The starting design was a 63-residue minibinder that laid two helices against its target, a Knr4/Smi1-like domain-containing protein from Campylobacterales. Every structure and binding outcome described here was computed, and none was measured.

Target sequence: MKKEFDKFKQWLTLNYSDGLLDLNPPATNEEIEELKTTLGVELPEDFISVLKIHNGQKGEAAWLFDSQEFLSTHRIIEEFTTWKKLLKSELHNKVSTPDDGVKSDWWNINWIPFTSDGCGDHYCIDLSPTRKGTKGQIITLWYESSEREIVAKSFSLWFEEYVNLLYSGELVYSKEYNSIVYKDELE

Starting design: MLSEAKLKRKIKRATMAILREVRKFFKVLEKNGLINPTSEEQRVFFRKLKKFLFEEISKKAKK

This is the structural model for those sequences.
Amino acid sequence: MKKEFDKFKQWLTLNYSDGLLDLNPPATNEEIEELKTTLGVELPEDFISVLKIHNGQKGEAAWLFDSQEFLSTHRIIEEFTTWKKLLKSELHNKVSTPDDGVKSDWWNINWIPFTSDGCGDHYCIDLSPTRKGTKGQIITLWYESSEREIVAKSFSLWFEEYVNLLYSGELVYSKEYNSIVYKDELE
Amino acid sequence: MLSEAKLKRKIKRATMAILREVRKFFKVLEKNGLINPTSEEQRVFFRKLKKFLFEEISKKAKK
Repeated sequence: MKKEFDKFKQWLTLNYSDGLLDLNPPATNEEIEELKTTLGVELPEDFISVLKIHNGQKGEAAWLFDSQEFLSTHRIIEEFTTWKKLLKSELHNKVSTPDDGVKSDWWNINWIPFTSDGCGDHYCIDLSPTRKGTKGQIITLWYESSEREIVAKSFSLWFEEYVNLLYSGELVYSKEYNSIVYKDELE
Repeated sequence: MLSEAKLKRKIKRATMAILREVRKFFKVLEKNGLINPTSEEQRVFFRKLKKFLFEEISKKAKK
């Protein structure tokens, strides 16, 4: 992951330096252990390796992961805890309409959010797929919608594709929107 | 010509840009002691605002 994350940081250096300055220091071993203990799961090593380079973003610049916040360990815990509370109070009878390979829960305790739009939408690491899925696959989570889509087979594949879109010029930083956007959204 | 899908992406982009500015202003108000929302209150507010803005901008884009 270091090689791909260094490519991402190089893109930020050249195209959106305020985004680079918004990255937190590396997660400490204590922060990683608190995360694992709170979540009750083992996280994929490719995702942990990124947190050990930078522990999410401060959130003062534009959001860096596909227009969503790159969550720190603390922010992951905060979002997870909120969803766990919602499951107990509001979601226990709700079912989703997911892609094959994703369980039909509205939210599942084994879906670990690593991004947030601040409104309840996330990309998650799915650690408990169905037989047709892959452990560690990346899925969408929508607060208001029942779709749960598989978008990559791993965090590293998800992140590699995102970096490829940045370098191809399909994604650009827009001063007007103060965000990383698809270029065709500006035309 | 814009496809329906492309138009929705543009409207979503505009919606999220507006929300980001409102979040910045909320931070200013909190710093000055004028508001003190809980994390849950903020999440509910921004979720409702997102839905409202998307719908209203969509109506104007179809005129």

The binder met a largely acidic surface with basic side chains. On helix 1, Arg9 and Arg13 formed salt bridges with target Asp184 and Glu185, respectively, while Lys10, Arg20 and Arg23 hydrogen-bonded to the target's backbone. On helix 2, Arg43 paired with target Glu79, Arg47 with target Glu144, and Lys50 with target Asp117 and Asp121. This was the first working design, the best so far, on which a variant was built and against which it was judged.

Following Lys12Tyr on helix 1, the target was predicted to be bound worse than by the working design. The lysine had only grazed target Trp142, and the tyrosine only grazed target Asp117. Neighbouring contacts shifted without clearly explaining the decline, and the change was dropped.

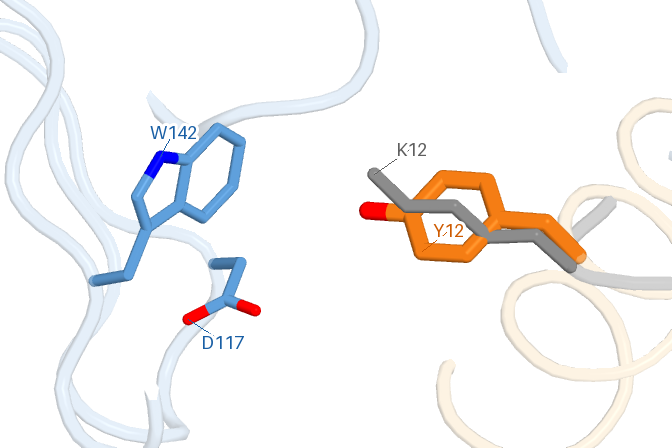
Lys12Tyr, with the old side chain in gray, the new one in orange, and target Asp117 and Trp142 in blue. Here and below, any dashes link polar atoms that lie close in one sampled model; the text counts only contacts that most of the models share.

The binder bearing Phe46Met on helix 2 was modelled to engage the target less tightly than the working design did. Both side chains just brushed target Gly118 and Cys119. Binder Met16 gained contact with target Asp117, but binder Arg23 lost its hydrogen bond to that residue's backbone. The ring may have helped position its neighbours, and it stayed.

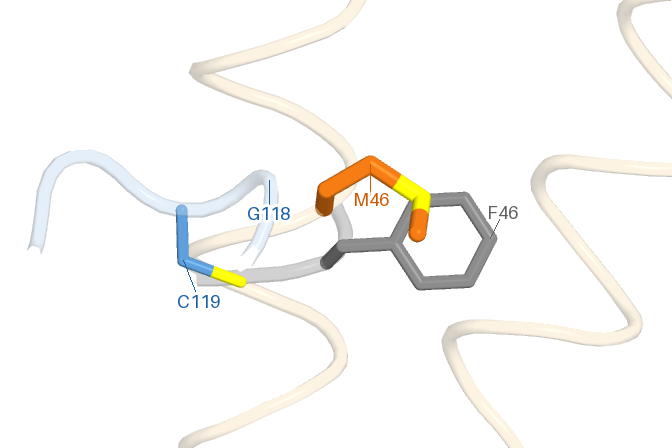
Phe46Met beside target Gly118 and Cys119.

Predicted binding after Met16Gln on helix 1 was worse than that of the working design. Methionine had lightly touched target Asp117, whereas glutamine found no lasting partner. A polar amide possibly suited this spot less well than a flexible, nonpolar chain. Met16 was retained.

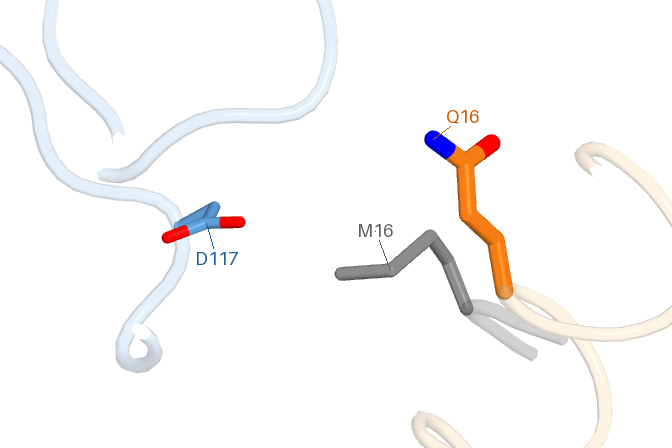
Met16Gln shown with target Asp117.

Following Arg13Ile on helix 1, the target was expected to be held less well than by the working design. Isoleucine still lay against target Tyr177 and Val181, but could reproduce neither the hydrogen bond to target Ser67 nor the salt bridge to target Glu185. Binder Arg9 also lost its pairing with target Asp184. Nonpolar contact alone seemed insufficient here, and Arg13 stayed.

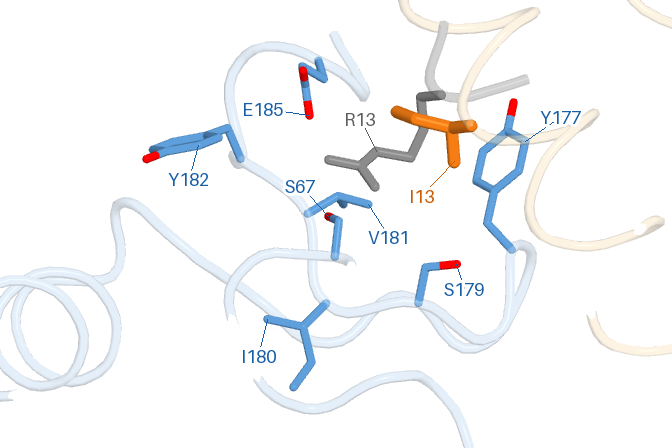
Arg13Ile among target residues including Ser67, Tyr177, Val181 and Glu185.

The variant bearing Arg23Tyr on helix 1 was predicted to engage the target more tightly than the working design did. Tyrosine gave up the arginine's contact with target Gly118 and its hydrogen bond to the backbone of target Asp117, but remained against target Trp63. Binder Arg13 meanwhile gained a salt bridge with target Asp66. An aromatic ring was plausibly a better partner for the tryptophan, and the change was carried forward.

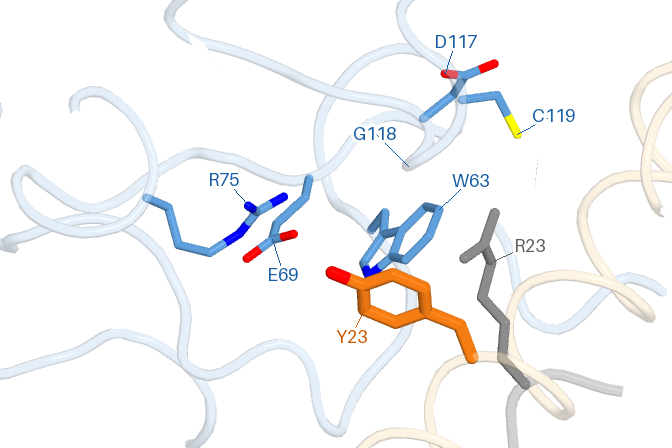
Arg23Tyr with target residues including Trp63, Arg75, Asp117 and Gly118.

Computed binding after Arg9Asn on helix 1 was far worse than that of the working design. In that design, Arg9 formed salt bridges with target Asp66 and Glu185 and leaned on target Tyr182. The short, neutral asparagine merely rested against Glu185, and binder Arg13 lost its own bridge to Asp66. Both reach and charge probably mattered in this acidic patch, and Arg9 was kept.

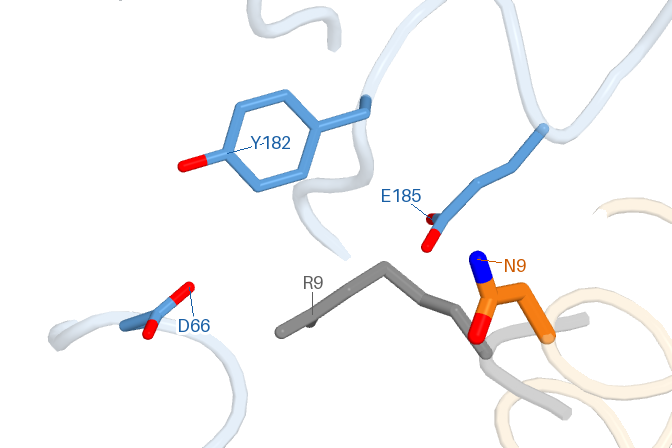
Arg9Asn with target Asp66, Tyr182 and Glu185.

Following Lys12Leu, the target was predicted to be bound far worse than by the working design. The lysine had skimmed target Asp66, while leucine made no stable contact. Binder Lys6 parted from target Asp184, and binder Arg9 from target Glu185. Removing a charge near acidic residues may have contributed, but the contacts did not readily account for so large a drop. The variant was set aside.

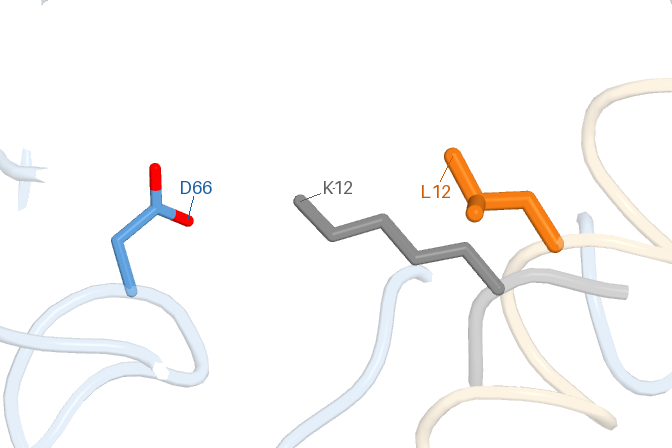
Lys12Leu shown with target Asp66.

The binder bearing Ser39Gly on helix 2 was modelled to hold the target more tightly than the working design did. Serine's hydrogen bond to target Glu78 disappeared, leaving glycine in faint contact with target Thr82. Binder Glu40 settled against target Leu86, and binder Arg20 regained a hydrogen bond to the backbone of target Tyr177. Removing the side chain perhaps let the helices reseat, although the same Lys6 and Arg9 contacts were lost as in the previous variant. Gly39 joined Tyr23 in the working design.

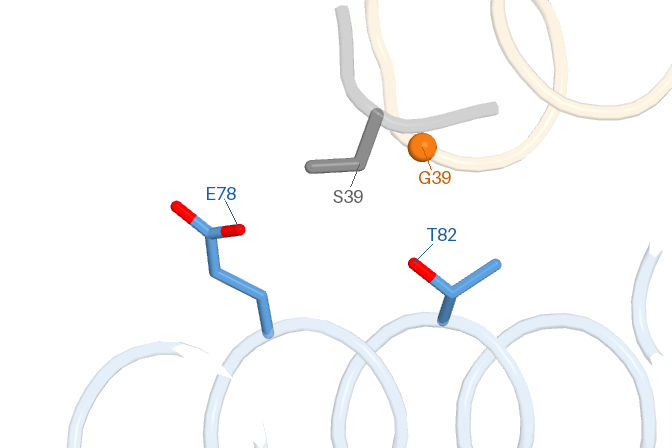
Ser39Gly with target Glu78 and Thr82.

Predicted binding after Leu19Ile on helix 1 was on par with that of the working design. Leucine had sat at the fringe of target Trp63, Asp117 and Cys119, and isoleucine pressed more firmly on Cys119. Salt bridges gained by binder Arg9 and Arg13 came with a hydrogen bond lost by binder Arg43. The two similarly sized nonpolar residues appeared interchangeable, and Leu19 remained.

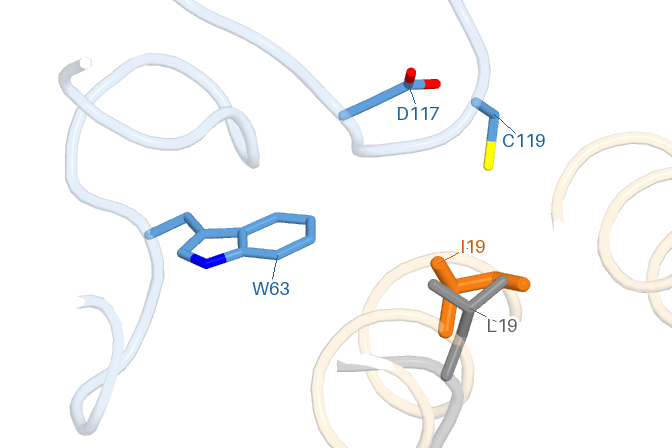
Leu19Ile with target Trp63, Asp117 and Cys119.

Following Ala17His on helix 1, the target was expected to be bound far worse than by the working design. Both residues lay against target Tyr177, but on helix 2, Glu40 lost contact with target Leu86 and Arg47 with target Cys119. The larger ring may have nudged the binder out of position. Ala17 was kept.

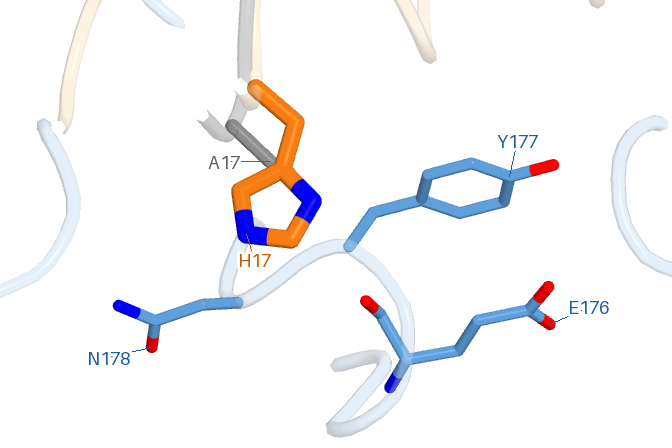
Ala17His beside target Glu176, Tyr177 and Asn178.

The variant bearing Arg20Gln on helix 1 was computed to engage the target more tightly than the working design did. Arginine had stretched across target Ala62 and Trp63 and hydrogen-bonded to the backbone of target Tyr177 and Asn178. Glutamine stayed against Trp63 and bonded to its backbone instead. Binder Arg9 and Arg13 recovered salt bridges to target Glu185 and Asp66, respectively, and binder Ala14 met target Tyr177. The shorter amide apparently let the helix sit better, and it was adopted.

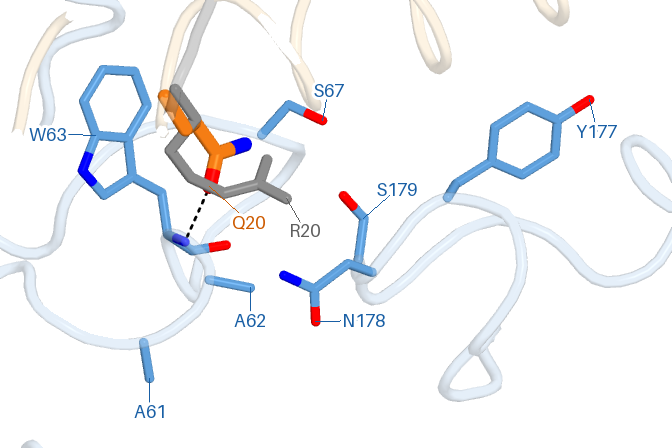
Arg20Gln among target residues including Ala62, Trp63, Tyr177 and Asn178.

Modelled binding after Ser58Thr on helix 2 roughly matched that of the working design. Neither side chain made a persistent contact with the target, consistent with a conservative change away from the interface. Ser58 stayed.

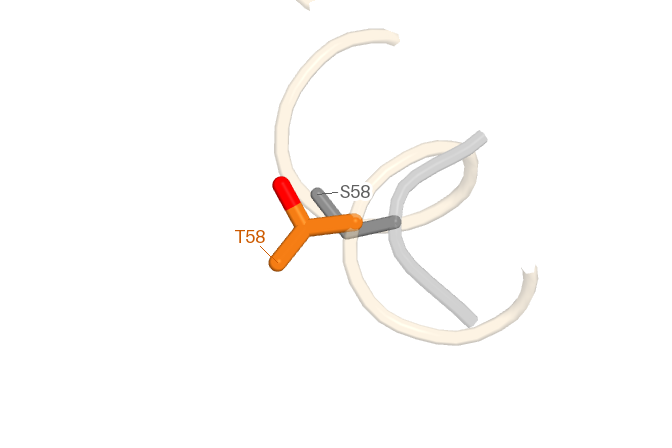
Ser58Thr, with no target residue near enough to be drawn.

Following Glu40Arg on helix 2, the target was predicted to be bound about as well as by the working design. Glutamate had sat near the like-charged target Glu90, and arginine formed a salt bridge with it while keeping contact with target Leu86. However, binder Arg43 lost its hydrogen bond to the backbone of target Glu79. The effects may have cancelled, or the new pair may have been worth little in water. The change was not kept.

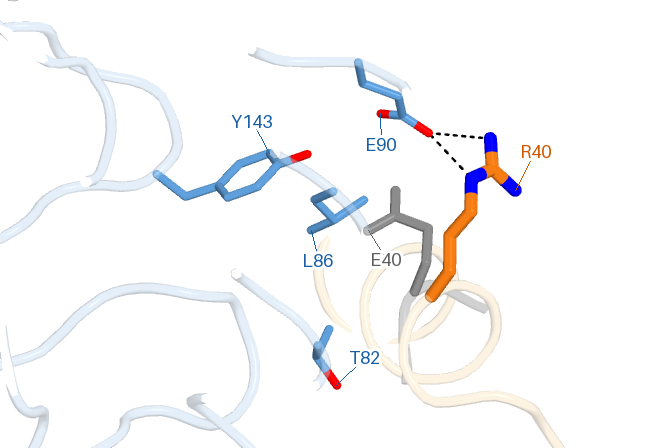
Glu40Arg with target Thr82, Leu86, Glu90 and Tyr143.

The binder bearing Arg13Ile + Ala17Leu was modelled to engage the target far less tightly than the working design did. Both new side chains touched target Tyr177, but position 13 lost its salt bridges to target Asp66 and Glu185 and its hydrogen bond to target Ser67. Binder Arg9 and Lys10 also lost polar links to Glu185. This agreed with the result for Arg13Ile alone, though the leucine's share could not be separated. Neither change was retained.

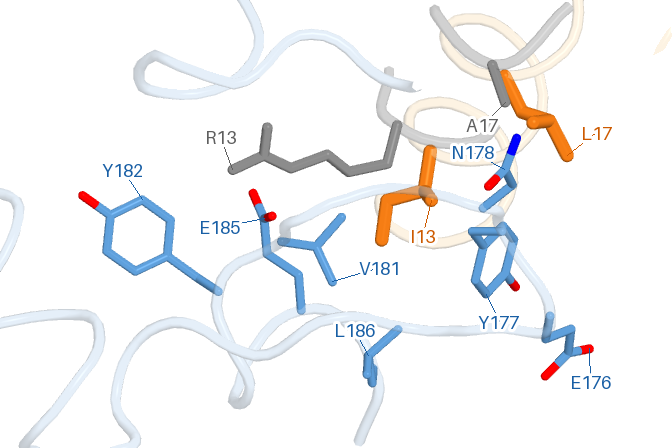
Arg13Ile + Ala17Leu with target residues including Tyr177, Val181 and Glu185.

Predicted binding after Leu19Arg + Lys24Arg, both on helix 1, was far worse than that of the working design. Leu19 had rested on target Trp63, and Lys24 had hydrogen-bonded to the backbone of target Glu60. The variant could not be placed reliably on the target, so its contacts were unknown. A charge at nonpolar position 19 was a plausible cause, but neither change was tested alone, and both were dropped.

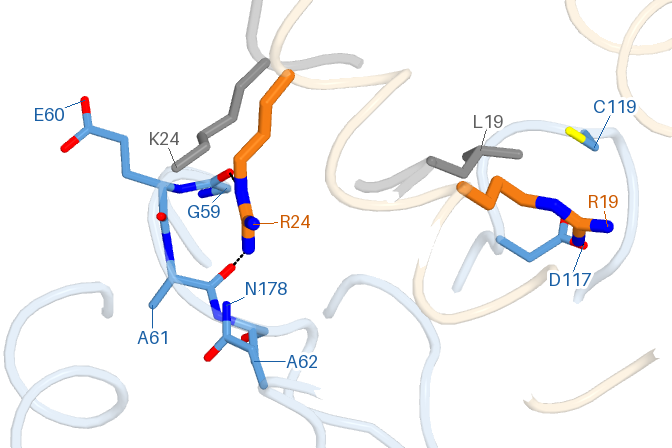
Leu19Arg + Lys24Arg with target residues including Gly59, Glu60, Asp117 and Cys119.

Following Lys6Leu + Lys12Tyr on helix 1, the target was predicted to be bound better than by the working design. Lys6 had only skirted target Asp184 and Glu187, whereas leucine nestled against target Asp184 and Glu185. Tyrosine lay on target Ser67, where Lys12 had lacked a regular partner. Closer surface contact may have helped, but neither change could be given the credit: Lys12Tyr alone had fared worse in the starting design, and Lys6Leu was never isolated. Both were carried forward.

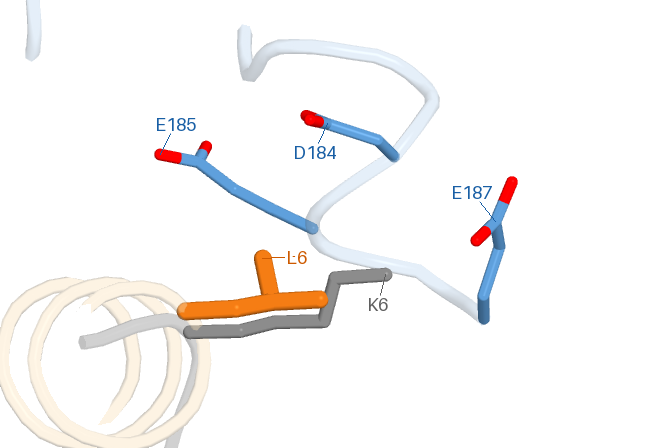
Lys6Leu with target Asp184, Glu185 and Glu187.

That variant was the best overall. It carried Lys6Leu + Lys12Tyr + Arg20Gln + Arg23Tyr + Ser39Gly, had a confidently modelled interface, and was predicted to bind far better than the starting design.

Final design: MLSEALLKRKIYRATMAILQEVYKFFKVLEKNGLINPTGEEQRVFFRKLKKFLFEEISKKAKK

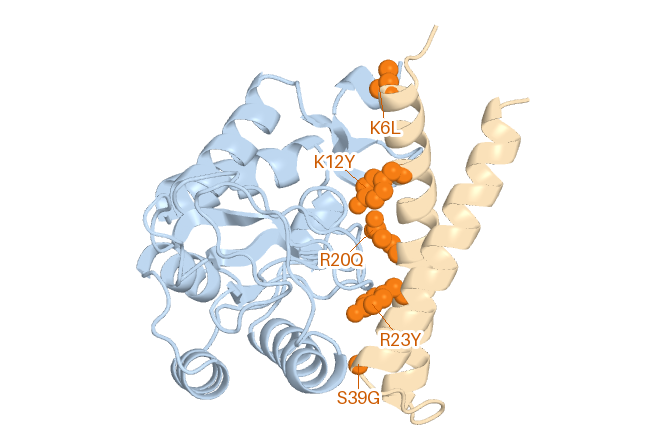
The whole final complex, with the target in pale blue, the binder in pale orange, and side chains that differ from the start as orange spheres.

Taken together, the predictions favored long, positive side chains at binder positions 9 and 13, facing the target's acidic patch of Asp66, Asp184 and Glu185, with binder Lys10 bonding to the nearby backbone. Around target Trp63 they preferred neutral residues: tyrosine at binder position 23, glutamine at 20, methionine at 16, and leucine or isoleucine at 19. Small residues were favored at binder positions 17 and 39, while Leu6 and Tyr12 were supported only as a pair. On helix 2, phenylalanine was preferred to methionine at 46, and Arg43, Arg47 and Lys50 still paired with target acids in the final model, although replacements for them were never tried.

The predictions argued against neutralizing binder Arg9 or Arg13, enlarging Ala17, or putting glutamine at 16 or leucine at 12, and more tentatively against a charge at 19. An extra salt bridge at binder position 40 brought no predicted gain, so even on this acidic target, positive charge was favored only in particular places.